Scientist: An arginine on a helix of our target, Antirepressor protein C-terminal domain-containing protein, sits surrounded by residues of a 67-residue minibinder.

The target is: MNRTLDQAAAVLNIGPRKLRARMRELGLLNHAGELISTERGRGRLFVDTRSRWNPAIKSYTHYGVVMATEAGIAWLAEQLSITVTKKDAAA

The starting binder is: SNIEYILSYIYNYLLAAADELDPELDEIFIELERIRGRISAGEFDEEIRRRARRLIRRFMRWLRRNA

This is the structural model for those sequences.
């Protein structure tokens, strides 16, 4: 199951600010909080393009959401030296 | 704009203080990311401006109490 960064932080049992700060330190997010495309991130982190109706301009607008795959969650736990719960590690 | 500049300042402050465990800062951060996401998608109407001003006031209130 793919998760947003907020959902990933909850699974990893750390604060949402701390996850992003650690990801910046690892070179995975830039200073604006956007995902940096890296070989390490392939199959682990990606941007999910979503759309939303904007009634002010009567048009759909598109935006990106940084997502983590199941492998990405496990990998982030390793990179951050975090012990994941038994349920999340049951692979 | 001044709003966008202030939001960027708050974002960087919140990440620099990430080791400080504070649920109020976490709530501010979550709302901040939602607002910044809307702005980056081109949505910077009066609704988003009102949310941003409210968030800025919430952060400034936190600062007065804690810093």

How are mutants judged?

Colleague: Structures and outcomes alike are computed predictions, with nothing measured in a lab. That arginine is the target's Arg17, in a basic stretch with Lys18, Arg20, Arg22 and Arg24. A second target patch, on strands, includes Arg52, Asn54, Thr61 and Tyr63.

Scientist: What does Ala18Glu + Asp22Glu + Phe29Asp do to the binder?

Colleague: Ala18 rests against target Arg17 and Lys18, Asp22 grazes Arg17, and Phe29 lies against Arg17 and Arg20. The mutant ranks far worse than the start, with no reliable placement. Losing the aromatic ring may matter, but the mutations aren't separated.

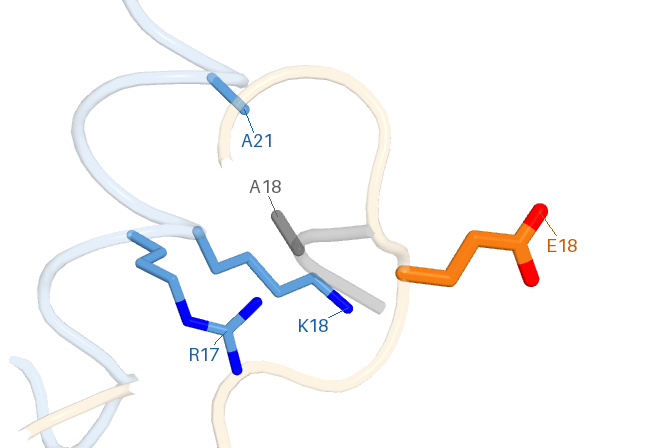
Ala18Glu overlaid on the earlier pose, with the old side chain gray, the new one orange, and target Arg17, Lys18 and Ala21 blue. These views use one predicted model apiece and draw its polar contacts as dashes; the description keeps to bonds found in a majority of the models.

Scientist: And Glu43Tyr?

Colleague: This loop glutamate forms a salt bridge with target Arg52, touches Asn54 and hydrogen-bonds to Thr61. Tyrosine ranks worse. Its complex is uncertain, perhaps because the charge pair is gone.

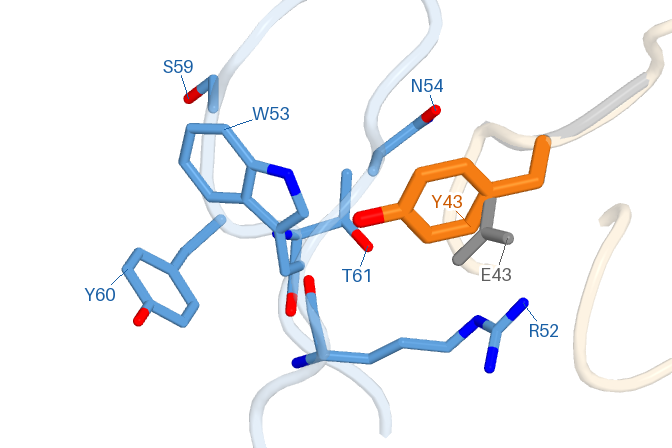
Glu43Tyr overlaid on the earlier pose, near target Arg52, Asn54 and Thr61.

Scientist: What about Asp19Glu + Leu21Asp?

Colleague: In the first loop, Asp19 pairs with target Lys18, while Leu21 has no steady partner. This ranks better and is kept. Asp21 takes over Lys18 and Glu19 reaches target Arg22, so the loop probably matches more of the positive surface.

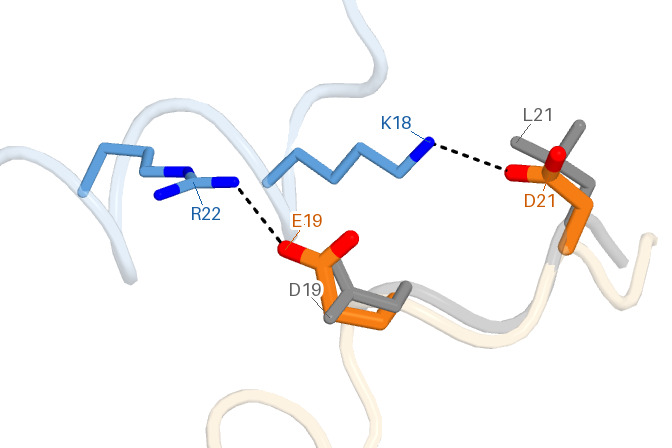
Asp19Glu + Leu21Asp with target Lys18 and Arg22.

Scientist: Building on that, Leu15Glu + Phe29Tyr + Gly37Ala?

Colleague: Leu15, in helix 1, contacts target Arg17, Arg20 and Arg24. In helix 2, Phe29 covers target Pro16, Arg17 and Arg20, and Gly37 has no lasting contact. The trio ranks better and carries forward. Glu15 forms a salt bridge with Arg24, Tyr29 hydrogen-bonds to Arg20, and Ala37 brushes target Tyr63. Any of these could contribute.

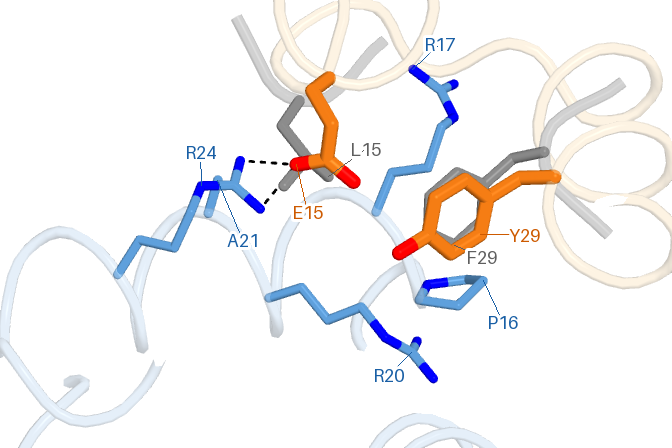
Leu15Glu + Phe29Tyr with target Arg17, Arg20 and Arg24.

Scientist: How does Glu47Gly fare?

Colleague: Glu47, in helix 3, only skims target Arg52. The mutant ranks far worse than the best design so far. Gly47 has no stable contact, and the neighbouring loop loses packing against target Asn54 and Ala56. Glycine may loosen the helix, and the lost charge may matter too.

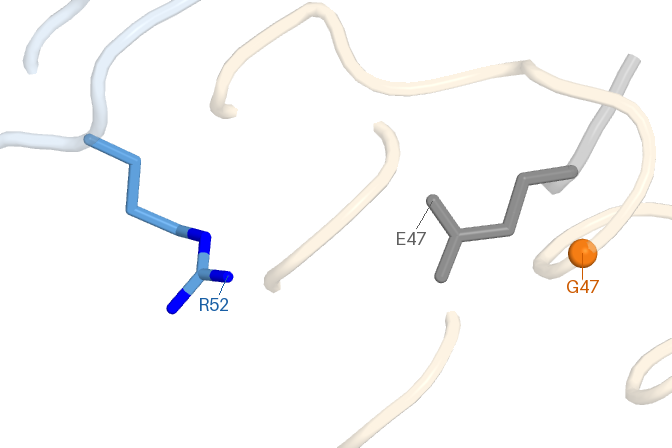
Glu47Gly with target Arg52.

Scientist: Leu25Asp?

Colleague: Leu25, in helix 2, leans on target Arg17. Aspartate ranks far worse, leaving no dependable pose. Despite its charge, that arginine seems to need nonpolar packing here.

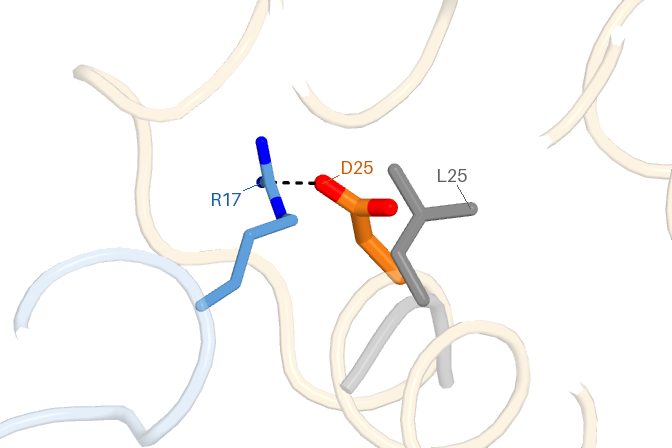
Leu25Asp with target Arg17.

Scientist: What happens with Arg38Ile?

Colleague: Arg38, in helix 2, lies against target Arg52, positive beside positive. Isoleucine ranks better and is retained. It packs against both Arg52 and target Tyr63, plausibly replacing repulsion with a nonpolar fit. The binder's Asp45 also gains a salt bridge to Arg52.

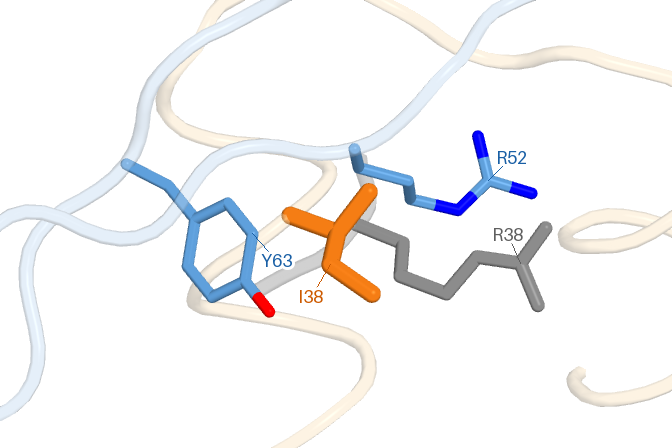
Arg38Ile with target Arg52 and Tyr63.

Scientist: And Ile38Met at the same spot?

Colleague: Ile38 touches target Arg52 and Tyr63. With methionine, the design ranks far worse. Met38 keeps only Tyr63, and the binder's Ala37 loses its packing on that ring, suggesting that shape matters as well as hydrophobicity.

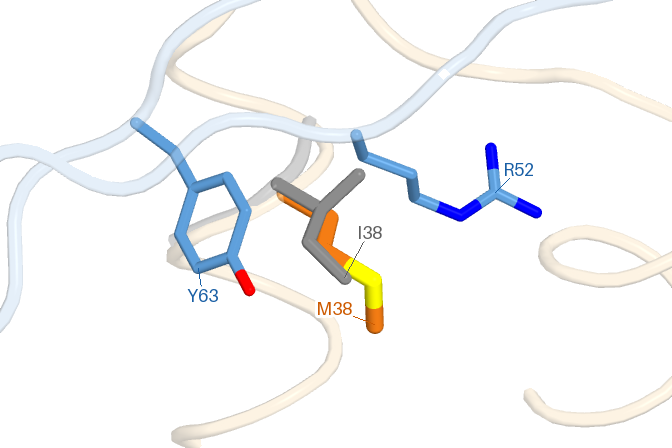
Ile38Met with target Arg52 and Tyr63.

Scientist: Tyr29Asp + Asp45Thr + Arg49Glu?

Colleague: Tyr29 covers target Pro16, Arg17 and Arg20, the loop's Asp45 pairs with target Arg52, and the binder's Arg49 has no regular partner. Together the mutations rank far worse. Asp29 gains a salt bridge to Arg20 but packs less, and Thr45 loses the bridge to Arg52. Either loss could be responsible.

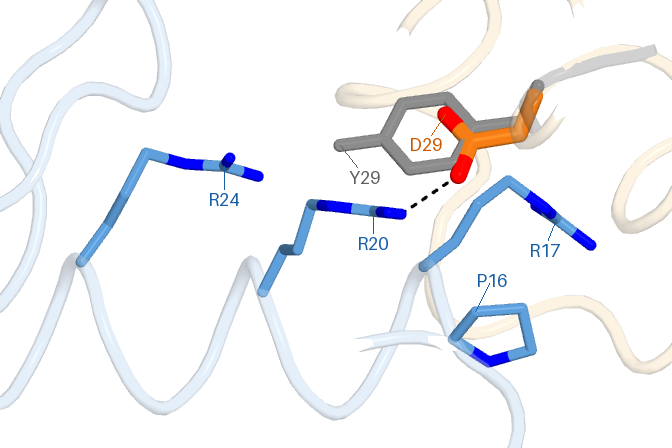
Tyr29Asp with target Pro16, Arg17 and Arg20.

Scientist: What of Asp21Glu + Leu25Met + Ile38Met?

Colleague: Asp21 pairs with target Lys18, Leu25 meets target Arg17, and Ile38 meets target Arg52 and Tyr63. This ranks far worse. The new residues keep those partners, so contacts explain little, though Ala37 again loses Tyr63, as with Ile38Met alone.

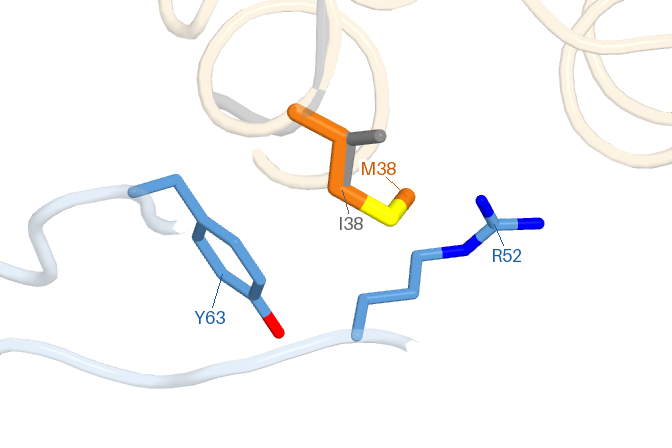
Ile38Met beside target Arg52 and Tyr63.

Scientist: How about Glu43Asp?

Colleague: Glu43 now hydrogen-bonds to target Asn54 and rests on Thr61. Aspartate ranks better, giving a new best design so far. It hydrogen-bonds to both and forms a salt bridge with target Arg52. The shorter side chain apparently positions its carboxylate to serve all three.

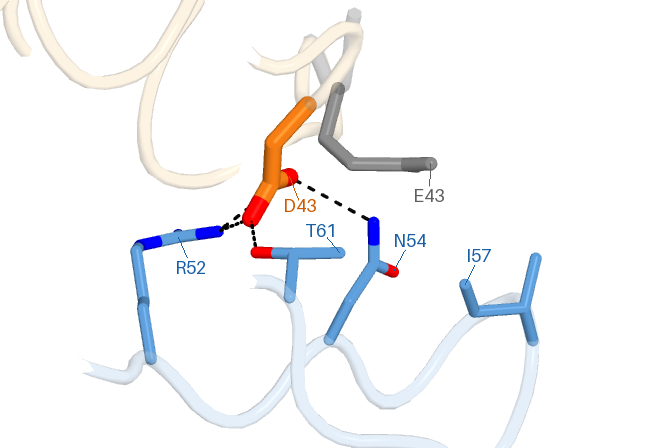
Glu43Asp with target Arg52, Asn54 and Thr61.

Scientist: Tyr11Gln + Ala17Ser?

Colleague: In helix 1, Tyr11 hydrogen-bonds to the backbone of target His31, and Ala17 uses its own backbone to bond with target Arg17. The pair ranks better and stays. Gln11 has no persistent contact, while Ser17 adds a side-chain hydrogen bond to Arg17. That may explain the gain, but neither mutation is tested alone.

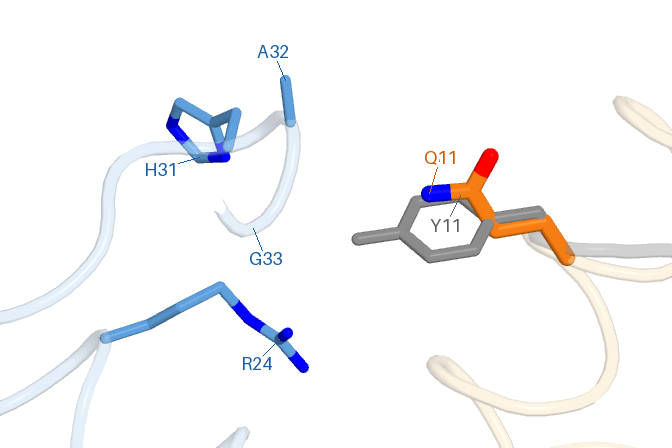
Tyr11Gln with target Arg24, His31 and Ala32.

Scientist: What does Asp26Pro + Phe44Ser + Asp45Glu do?

Colleague: Asp26 touches target Pro16 and pairs with Arg17. Phe44 grazes target Asn54, which Asp45 contacts while pairing with Arg52. The mutant ranks far worse and cannot be placed with confidence. Proline removes a salt bridge and could distort helix 2, though the loop mutations may share the blame.

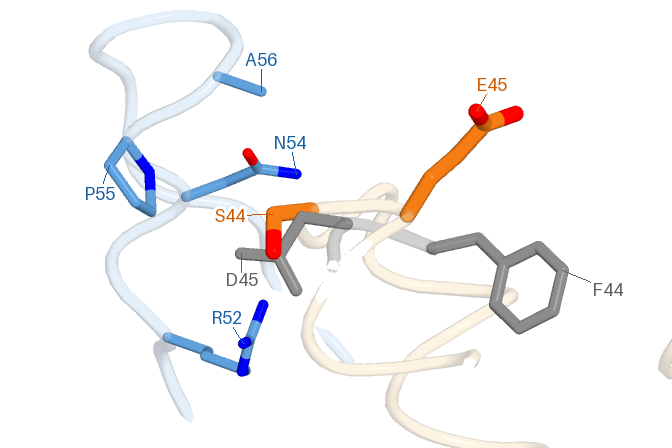
Phe44Ser + Asp45Glu overlaid on the earlier pose, near target Arg52 and Asn54.

Scientist: And Ser17Asn + Ile38Leu + Asp45Thr?

Colleague: Ser17 bonds to target Arg17, Ile38 sits against target Arg52 and Tyr63, and Asp45 engages target Arg52 and Asn54. The result ranks far worse. Leu38 keeps both partners, but Asn17 retains only the backbone bond and Thr45 loses the salt bridge. Those polar losses are plausible causes, neither isolated.

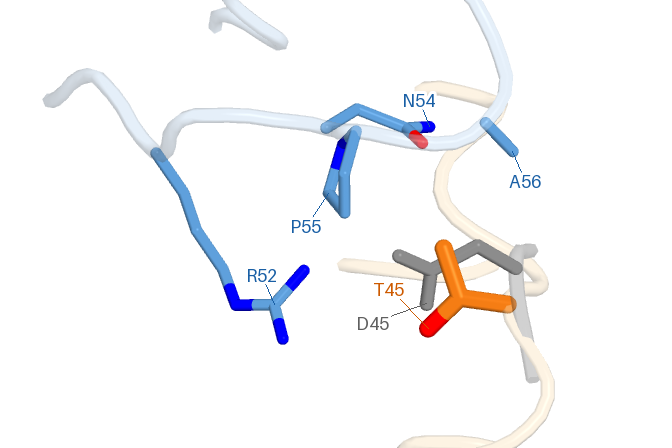
Asp45Thr with target Arg52, Asn54 and Ala56.

Scientist: Ala18Asp + Glu33Asp?

Colleague: Ala18 nestles against target Arg17, and Glu33, in helix 2, hardly reaches target Arg20. This one ranks worse. Asp33 gains a salt bridge to Arg20, but the binder's Glu19 loses its bridge to target Arg22. Another acid may unsettle an already acidic loop.

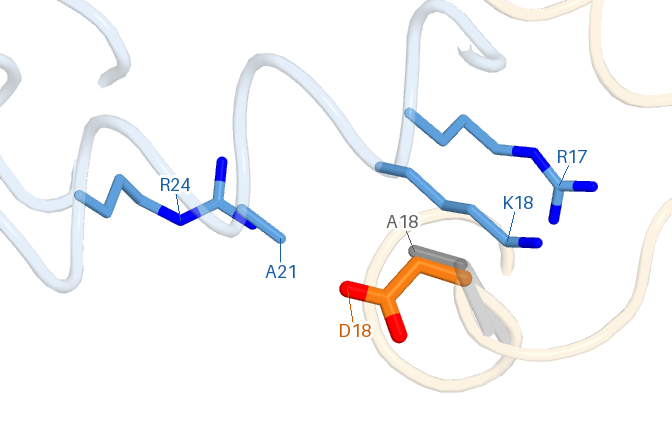
Ala18Asp with target Arg17, Lys18 and Ala21.

Scientist: How does Asp45Ile do?

Colleague: Asp45 pairs with target Arg52 and touches Asn54. Isoleucine ranks far worse. It only brushes them, and the binder's Ile48 loses its packing on Arg52. This single mutation suggests that the acid helps hold that arginine in place, consistent with both threonine mutants.

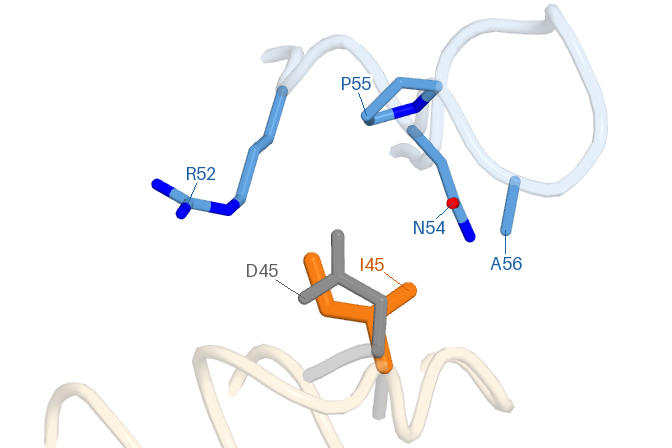
Asp45Ile with target Arg52 and Asn54.

Scientist: Ala41Trp + Glu47Asp?

Colleague: Ala41, in helix 2, rests on target Tyr63, and Glu47 by now forms a salt bridge with target Arg52. The combination ranks far worse. Trp41 still meets Tyr63, but Asp47 loses Arg52, and the binder's Asp43 stops packing against it. Added bulk, shorter reach or both could be responsible.

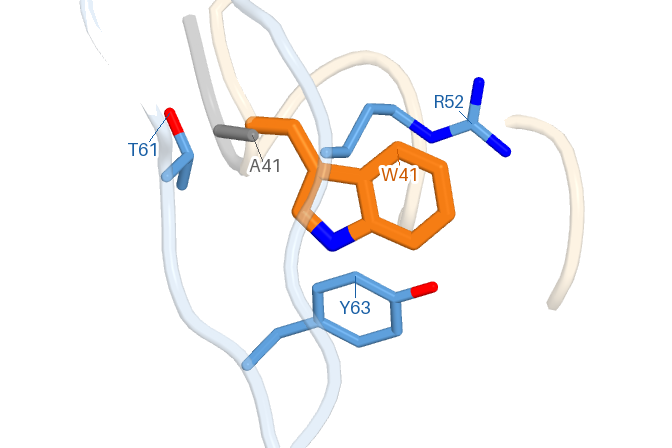
Ala41Trp, with the old binder overlaid on the new pose, near target Arg52, Thr61 and Tyr63.

Scientist: Which design is best overall?

Colleague: The one carrying Tyr11Gln + Leu15Glu + Ala17Ser + Asp19Glu + Leu21Asp + Phe29Tyr + Gly37Ala + Arg38Ile + Glu43Asp. It ranks far better than the start, with a confidently predicted interface.

Its sequence is: SNIEYILSYIQNYLEASAEEDDPELDEIYIELERIRAIISAGDFDEEIRRRARRLIRRFMRWLRRNA

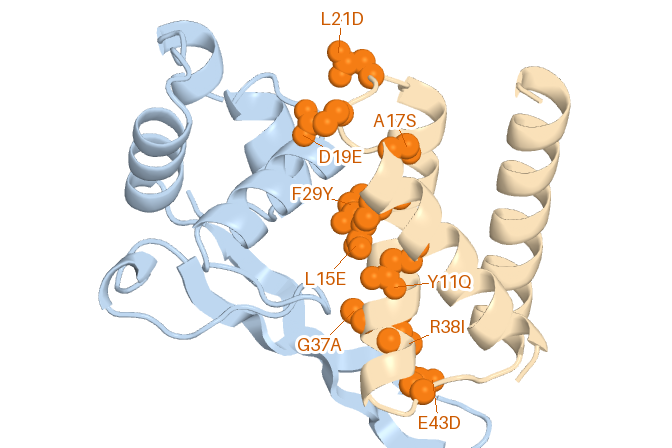
The final complex, with the target pale blue, the binder pale orange, and side chains that differ from the start as orange spheres.

Scientist: So what does this target want from a binder?

Colleague: The predictions favor surrounding its Arg17 and Arg52 with both packing and polar partners. Around Arg17, the binder offers nonpolar Leu25, aromatic Tyr29, small Ala18, acidic Asp26, the Ser17 hydroxyl and backbone hydrogen bonds. Nearby, binder Glu15, Glu19 and Asp21 pair with target Arg24, Arg22 and Lys18 respectively. Of these binder positions, only 25 is tested alone.

At target Arg52, the predictions favor binder Asp43, Asp45 and Glu47, with branched Ile38 also reaching target Tyr63. They argue against arginine or methionine at binder position 38, against removing those three acids, and against trading Leu25's packing for a charge, even on so basic a surface.